The target is the protein with UniProt accession P78833, or a domain of it.

Target sequence: MSFPASTHVYIAKIIGKKGEGDKILDLLSKVNEHVLKSEPFTKTYYFARDAKNPDYIFGLELYDSKEVLENSHKTSNPFLAFANYLTSTHAPLAEPLQLLNFKVVDGHLDKDNLGPDAKDYVLYTEYTGDSATLKQQLTVNPKADTSLIIHSLDDPSLYAVVTRYSKSGIEPGPAEISGATSVSQQVIYSGVGFLNRP

Starting antibody Fv, with VH and VL each numbered sequentially: VH: QVQLQQWGAGLLKPSETLSLTCAVYGGSFSDYMWSWIRQPPGKGLEWIGEIYHSGFTDYNPSLQSRVTISVETSKNQFSLKLSSVTAADTAVYYCAREVFDMGYLDYWGRGTLVTVSS VL: DIEMTQSPDSLAVSLGERATINCRSSQSVLYNNNNKNFLAWYQQNPGQPPKLLIYWASTRESGVPDRFSGSGSGTDFTLTISSLQAEDVAVYYCQQYRTRPWTFGQGTKVEIK

Computed backbone of the complex, before any changes:
Amino acid sequence: MSFPASTHVYIAKIIGKKGEGDKILDLLSKVNEHVLKSEPFTKTYYFARDAKNPDYIFGLELYDSKEVLENSHKTSNPFLAFANYLTSTHAPLAEPLQLLNFKVVDGHLDKDNLGPDAKDYVLYTEYTGDSATLKQQLTVNPKADTSLIIHSLDDPSLYAVVTRYSKSGIEPGPAEISGATSVSQQVIYSGVGFLNRP
Amino acid sequence: QVQLQQWGAGLLKPSETLSLTCAVYGGSFSDYMWSWIRQPPGKGLEWIGEIYHSGFTDYNPSLQSRVTISVETSKNQFSLKLSSVTAADTAVYYCAREVFDMGYLDYWGRGTLVTVSS
Amino acid sequence: DIEMTQSPDSLAVSLGERATINCRSSQSVLYNNNNKNFLAWYQQNPGQPPKLLIYWASTRESGVPDRFSGSGSGTDFTLTISSLQAEDVAVYYCQQYRTRPWTFGQGTKVEIK
């Protein structure tokens, strides 16, 4: 209900070479400043580190439509600077950029920014299985500050869940559901940007 | 200019499966969603569902137990199957392009009348 | 589902006169973040597929004559034909694309009086 059907979601997986995480996040913080000021149709623009690998940057981006992404975001000077760095002869990435396309199934986002010193963690969980079964079994957690269910446009067997709890002591373990043939979970912390536009 | 051409059998008996195909010419197949819509004679429009070139689908809940939409990306084609038809499924069936993943439909096929005998 | 209701079901208008078609949604189709109404209008001439006239409630599709205009917000919308022409004899449908499934109004038939 809260999200229009046109909402477009990117999950970015940016795996930097050793020591590159700081530079990648610094460039993304400048992109975020432009997004906040000049791109009002961007609902979420959040990039943060993997808990086990600080040079692995996870990104969550929500746009009102794919057209917003295509027509404004990709042409901004801070974005071009970031994109030019990633593709430069310096070759800062250990693996090719993964940019995964999703649609929102259900959920909510809180208003809090998860700045670099935030104590809260974000859980990103991927589920692969029968699409109809996963859609039926995956449910929003109303106790979570963020609980977002998304379905891959690139691979219909793939769903993902983004979860954040601001209160200590509430930690969902690996979510076992009978419809999933595989489950992969990533713990993410201390990022730049916003989960819900302030 | 984008053109949608559709074909399939126009006369069915009850309990048979409706099967229609739509071919897309003159435009990007991968940048849009592709929809099926039906219109019973003299009645309004009902959205059946949509497909993305990856095979991602979404269906009208009213029909989802009986509907399958599929894609043959190498041919820029998508297809509709509606199982267990009855006389209530008699309609003109349209394929259409969904603009920029936003749900409104800017190019339509000519329509195929499908009649389910009593 | 968001239900779309049009009024009137049919309308007879003299050539050159104004035709007004109303559309009401059971839930708001406005998204406050971008201030856009997720509403489209279609024209269906006899024996033809529907043709997109208007999207975002008030934006005319390319090639649509200036006599067609859309207005309204939230749950109440209007399609206006400022000066009816013979070729405007058709059934007109509103459609919401705020949430799936996409739903259409029942249609309004416009005839020459």
């Amino acid at each position: 209900m809260s999200f229009p059907a046109s909402t477009h979601v990117y999950i970015a997986k940016i795996i930097g070479k050793k020591g590159e995480g700081d530079k990648i996040l610094d460039l993304l913080s400048k992109v975020n400043e432009h997004v906040l000021k000049s791109e009002p149709f961007t609902k979420t623009y959040y990039f943060a580190r993997d808990a086990k690998n600080p040079d692995y940057i996870f990104g969550l981006e929500l746009y009102d439509s794919k057209e917003v992404l295509e027509n404004s975001h990709k042409t901004s000077n801070p974005f071009l600077a970031f994109a030019n760095y990633l593709t430069s002869t310096h070759a800062p990435l250990a693996e090719p950029l993964q940019l995964l396309n999703f649609k929102v199934v259900d959920g909510h986002l809180d208003k809090d920014n998860l700045g670099p010193d935030a104590k809260d963690y974000v859980l990103y969980t991927e589920y692969t299985g029968d699409s109809a079964t996963l859609k039926q079994q995956l449910t929003v957690n109303p106790k979570a500050d963020t609980s977002l269910i998304i379905h891959s446009l690139d691979d219909p067997s793939l769903y993902a869940v983004v979860t954040r709890y601001s209160k200590s002591g509430i930690e969902p373990g690996p979510a076992e559901i009978s419809g999933a043939t595989s489950v992969s979970q990533q713990v993410i912390y201390s990022g730049v940007g916003f989960l819900n536009r302030p | 200019q984008v053109q949608l051409q559709q074909w399939g059998a126009g006369l069915l008996k009850p309990s048979e499966t409706l099967s229609l195909t739509c071919a897309v010419y003159g435009g990007s197949f991968s940048d849009y969603m592709w929809s099926w819509i039906r219109q019973p004679p003299g009645k309004g429009l009902e959205w059946i569902g949509e497909i993305y070139h990856s095979g991602f689908t979404d269906y009208n809940p009213s029909l989802q137990s009986r509907v399958t939409i599929s894609v043959e990306t190498s041919k820029n084609q998508f297809s509709l199957k509606l199982s267990s038809v009855t006389a209530a499924d008699t309609a003109v069936y349209y394929c259409a392009r969904e603009v920029f993943d936003m749900g409104y439909l800017d190019y339509w096929g000519r329509g195929t009348l499908v009649t389910v005998s009593s | 589902d968001i239900e779309m209701t049009q009024s009137p079901d049919s309308l007879a208008v003299s050539l050159g006169e104004r035709a007004t078609i109303n559309c009401r949604s059971s839930q708001s189709v406005l998204y406050n973040n971008n201030n856009k109404n997720f509403l489209a209008w279609y024209q269906q001439n006899p024996g033809q597929p529907p043709k997109l006239l208007i999207y975002w409630a008030s934006t005319r599709e390319s090639g649509v004559p200036d006599r067609f205009s859309g207005s309204g917000s939230g749950t109440d919308f209007t399609l206006t034909i400022s000066s009816l022409q013979a070729e405007d004899v058709a059934v007109y449908y509103c459609q919401q694309y705020r949430t799936r499934p996409w739903t259409f109004g029942q249609g309004t038939k416009v005839e020459i009086k």

Nothing here is measured; all structures and outcomes are computed predictions.

## Step 1

Relative to the starting design, the first reference, does the VL p.Tyr31Arg variant bind more tightly or more loosely?

Result: Far more loosely, by prediction. In CDR-L1, Tyr31 rests against target Pro4 and Asp64. Arginine yields no reliable binding pose, suggesting that its flexible, charged chain cannot replace a ring against proline.

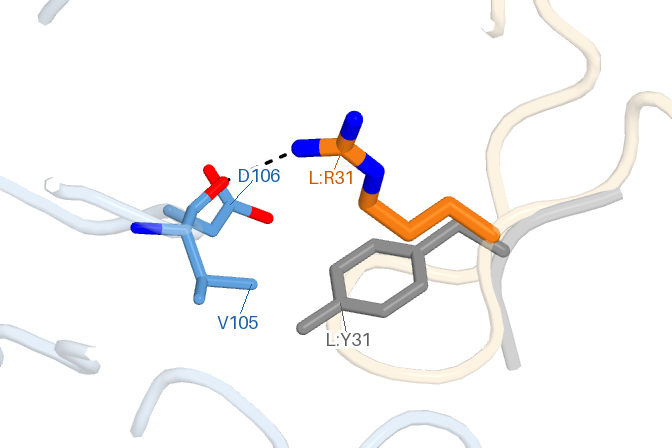
VL p.Tyr31Arg, with the old binder overlaid on the new pose: old side chain gray, new orange, and target Val105 and Asp106 blue. Here and below, any dashes link polar atoms that lie close in one sampled model; the discussion ignores those that don't recur across predictions.

## Step 2

Is VL p.Asn34Tyr + p.Phe38Tyr harmful or helpful?

Result: Probably harmful, as modelled, so the reference stays. In CDR-L1, Tyr34 keeps asparagine's contact with target Phe41 and adds Asp64. However, Phe38 lies against target Pro4, whereas Tyr38 only grazes Pro4 and Ser6. VH Asp58 also loses its salt bridge to target Lys135. These losses may outweigh the gain.

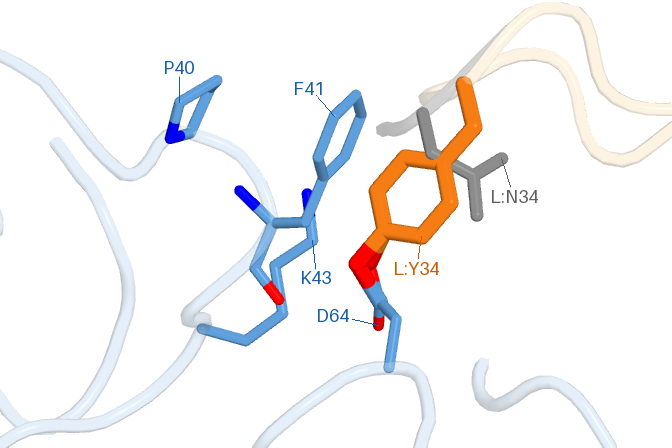
VL p.Asn34Tyr with target Pro40, Phe41, Lys43 and Asp64.

## Step 3

How does binding shift, if at all, with VH p.Phe100Tyr + VL p.Tyr31Ser?

Result: Predicted binding shifts sharply downward, and neither mutation is kept. The variant cannot be placed reliably. Phe100 in CDR-H3 has no stable contact to lose, so removing the VL Tyr31 ring is the likelier cause, echoing step 1.

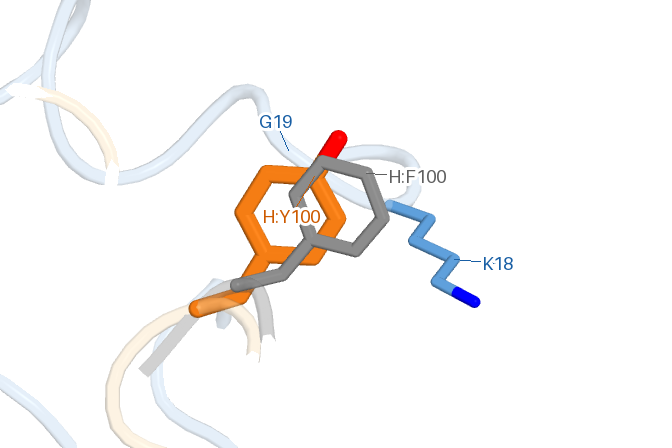
VH p.Phe100Tyr, overlaid in the new pose, with target Lys18 and Gly19.

## Step 4

Is VH p.Phe100Trp + VL p.Asn32Ser favourable or unfavourable for binding?

Result: Favourable, by prediction; this becomes the reference. Unlike phenylalanine, VH Trp100 settles against target helix residues Lys66 and Glu70, plausibly through its longer reach. Position 32 in CDR-L1 has no lasting contact either way, but the hydrogen bond to target Asp64 passes from VL Asn33 to Asn34. Neither mutation is tested alone.

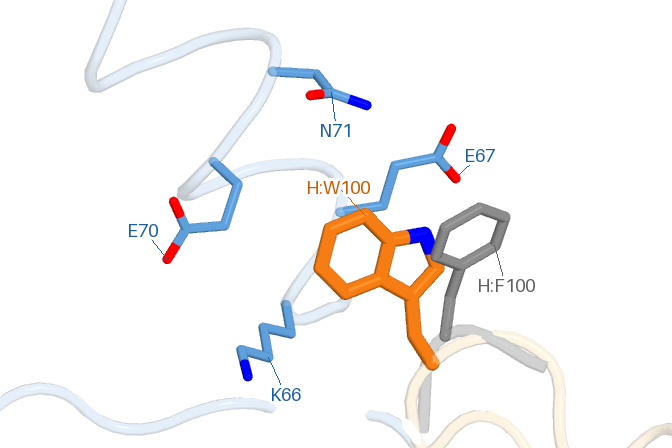
VH p.Phe100Trp with target Lys66, Glu67, Glu70 and Asn71.

## Step 5

On this new reference, does VL p.Tyr31Arg sacrifice binding strength?

Result: Yes, much predicted strength is sacrificed, so tyrosine stays. Here VL Tyr31 leans only on target Pro4, yet arginine again leaves the pose uncertain. This points to the ring against proline as the important feature.

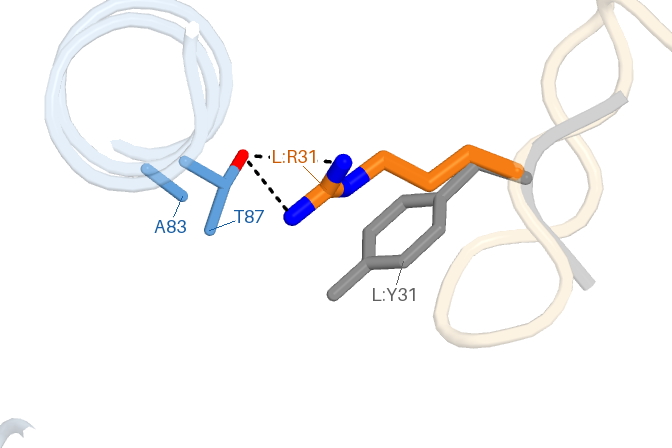
VL p.Tyr31Arg, overlaid in the new pose, with target Ala83 and Thr87.

## Step 6

True or false: with VL p.Arg98Met, the antibody binds less well than the reference.

Result: True, it is expected to bind less well, and arginine is retained. In CDR-L3, Met98 preserves packing with target Pro4 and the backbone hydrogen bond with Ala5, but loses the bond to Phe3's backbone. Methionine's side chain cannot donate hydrogen bonds, and a new one between VH Asp101 and target His8 apparently fails to compensate.

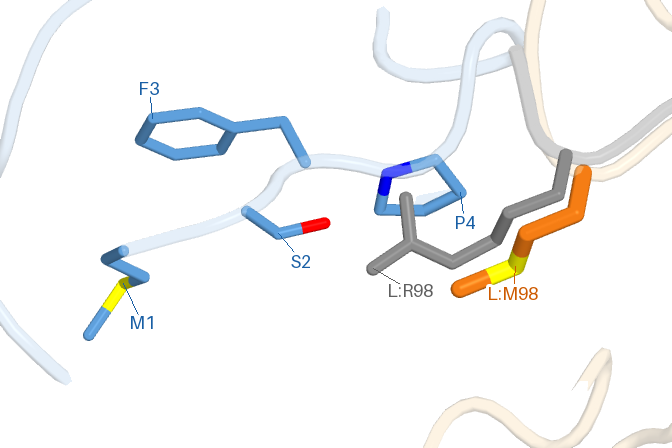
VL p.Arg98Met with target Met1, Ser2, Phe3 and Pro4.

## Step 7

Relative to the reference, is the VH p.Met33Asn variant a tighter or a looser binder?

Result: Much looser, as computed, so it is dropped. Met33 in CDR-H1 merely brushes target Leu153, yet asparagine gives no dependable pose. So light a contact does not explain the loss.

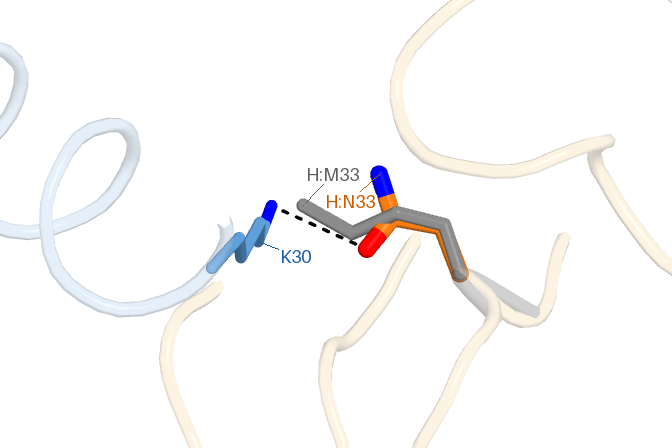
VH p.Met33Asn, overlaid in the new pose, with target Lys30.

## Step 8

Is VL p.Asn33Trp harmful or helpful?

Result: Very harmful, by prediction; the reference stands. The backbone of Asn33 in CDR-L1 hydrogen-bonds to target Lys43. With tryptophan, no convincing complex emerges, perhaps because the rigid ring is too bulky here.

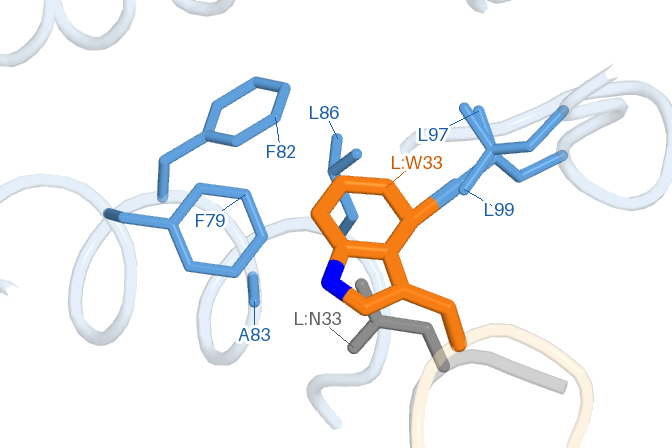
VL p.Asn33Trp, overlaid in the new pose, with target residues including Phe79, Phe82 and Leu86.

## Step 9

How does binding shift, if at all, with VL p.Asn33Gln?

Result: Predicted binding shifts upward, making this the reference. The backbone hydrogen bond gives way to glancing contacts with target Met1 and Lys43, which hardly explain the gain. A slender, polar side chain may fit where tryptophan cannot.

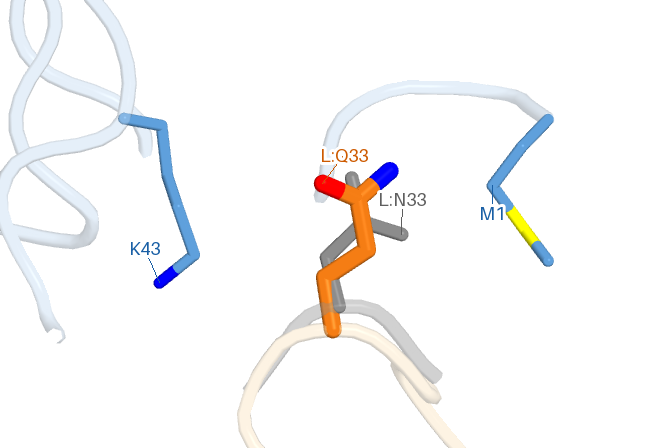
VL p.Asn33Gln with target Met1 and Lys43.

## Step 10

Is VH p.Asp101Asn + p.Met102Gln favourable or unfavourable for binding?

Result: Strongly unfavourable, as modelled, so both are discarded. In CDR-H3, Asp101 forms a salt bridge with target Lys103, while Met102 nestles against target Ser6 and Ser65. The variant has no trustworthy pose, which could reflect the lost charge, poorer packing by glutamine, or both.

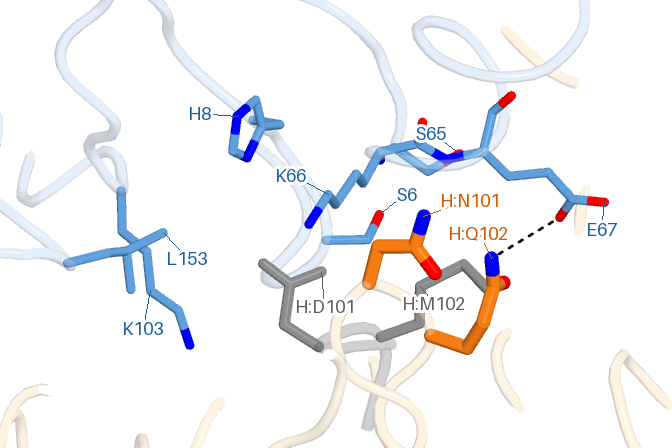
VH p.Asp101Asn + p.Met102Gln with target residues including Ser6, Ser65 and Lys103.

## Step 11

Does VL p.Trp56Arg + p.Arg100Glu sacrifice binding strength?

Result: Yes, predicted strength falls steeply; the reference is unchanged. Trp56 in CDR-L2 has no persistent target contact, and Arg100 in CDR-L3 sits near the like-charged target Lys103. Glutamate might seem a better partner for lysine, yet the pose becomes unreliable. The contacts leave this unexplained.

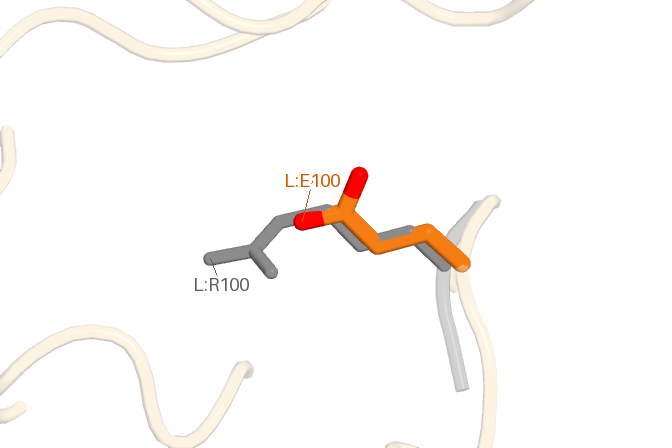
VL p.Arg100Glu, with the old binder overlaid on the new pose.

## Step 12

True or false: with VH p.Met102Trp + VL p.Phe38Tyr, the antibody binds less well than the reference.

Result: False; it is predicted to bind far better and becomes the reference. VH Trp102 keeps methionine's contacts with target Ser6 and Ser65, adds Asp64 and Val68, and hydrogen-bonds to Glu67. VH Asp101 gains a hydrogen bond to target Ser65, and VH Tyr52 now meets target Lys66. VL Tyr38 rests on target Pro4 as phenylalanine does. Tryptophan's broad ring and hydrogen-bond donor could explain the gain, though neither mutation is isolated.

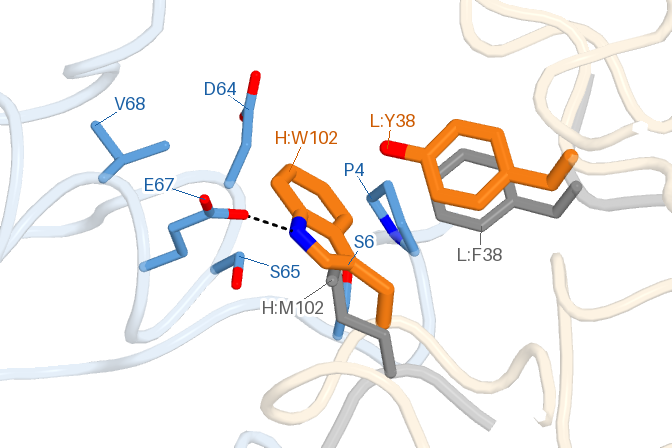
VH p.Met102Trp + VL p.Phe38Tyr with target Pro4, Ser6, Asp64, Ser65, Glu67 and Val68.

## Step 13

Relative to the reference, is the VH p.Met33Tyr + VL p.Thr99Asp variant a tighter or a looser binder?

Result: Probably looser, by prediction, so it is set aside. VH Met33 skims target Lys103 and Leu153, whereas tyrosine presses on Lys103 alone. In CDR-L3, Thr99 grazes target Ala5, and aspartate adds faint contacts with Ser2 and Phe3. VL Gln33 gains packing with target Met1, but VH Tyr52 loses a hydrogen bond to target Lys66, possibly tipping the balance.

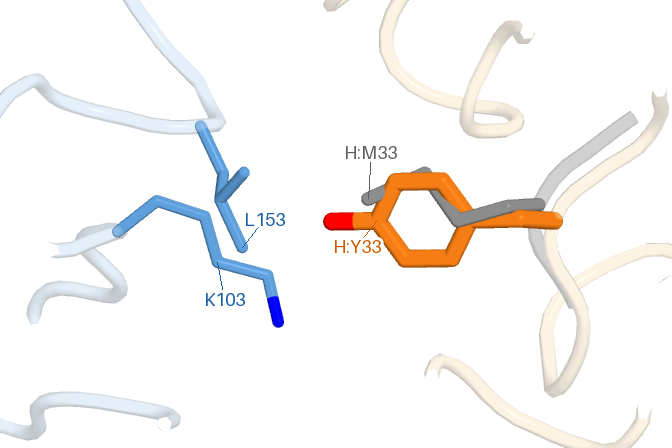
VH p.Met33Tyr with target Lys103 and Leu153.

## Step 14

Is VH p.Asp31Trp harmful or helpful?

Result: Severely harmful, as computed, so aspartate remains. Asp31 in CDR-H1 only just reaches target Lys66, and tryptophan gives no credible pose. Lost charge attraction or added bulk may be responsible.

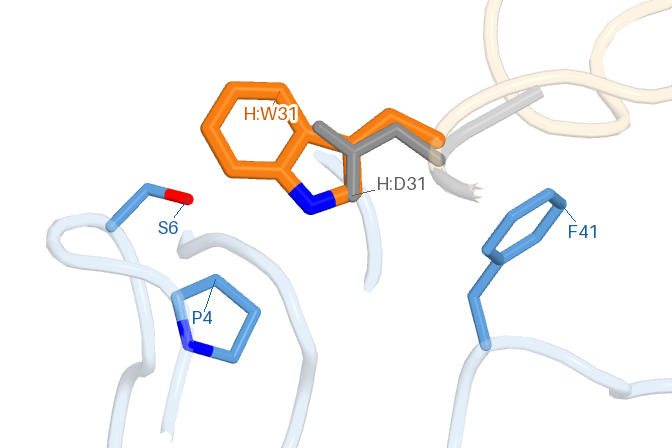
VH p.Asp31Trp, overlaid in the new pose, with target Pro4, Ser6 and Phe41.

## The final design

The best design comes from step 12 and is predicted to bind far better than the start. It carries VH p.Phe100Trp + p.Met102Trp and VL p.Asn32Ser + p.Asn33Gln + p.Phe38Tyr.

Final sequence: VH: QVQLQQWGAGLLKPSETLSLTCAVYGGSFSDYMWSWIRQPPGKGLEWIGEIYHSGFTDYNPSLQSRVTISVETSKNQFSLKLSSVTAADTAVYYCAREVWDWGYLDYWGRGTLVTVSS VL: DIEMTQSPDSLAVSLGERATINCRSSQSVLYSQNNKNYLAWYQQNPGQPPKLLIYWASTRESGVPDRFSGSGSGTDFTLTISSLQAEDVAVYYCQQYRTRPWTFGQGTKVEIK

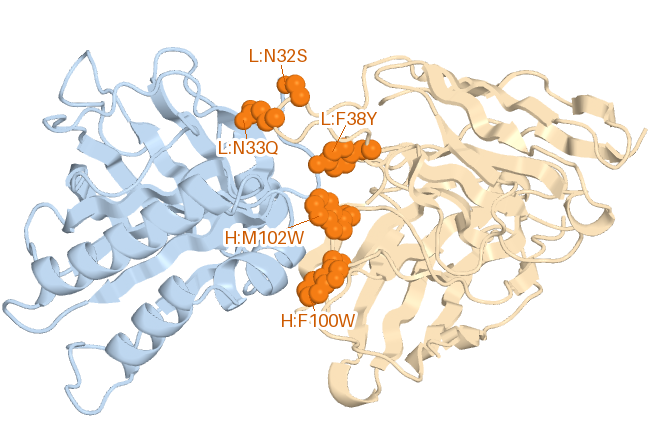
The final complex, with the target pale blue, the binder pale orange and mutated side chains as orange spheres.

## What this target wants

In VH, the predictions favour tryptophans at 100 and 102 against the target's Asp64–Glu70 stretch, flanking an acidic Asp101 that pairs with target Lys103. Aromatic VH Tyr52 and Phe56 cover target Leu153, while VH Ser54 hydrogen-bonds to its backbone.

In VL, they favour aromatic rings at 31 and 38 against target Pro4, Arg98 bonding to the target's N-terminal backbone, and amides at 33 and 34 beside target Lys43 and Asp64.

They disfavour arginine at VL 31, tryptophan at VL 33 or VH 31, methionine at VL 98 and asparagine at VH 33. Even positions with little target contact can be costly to change.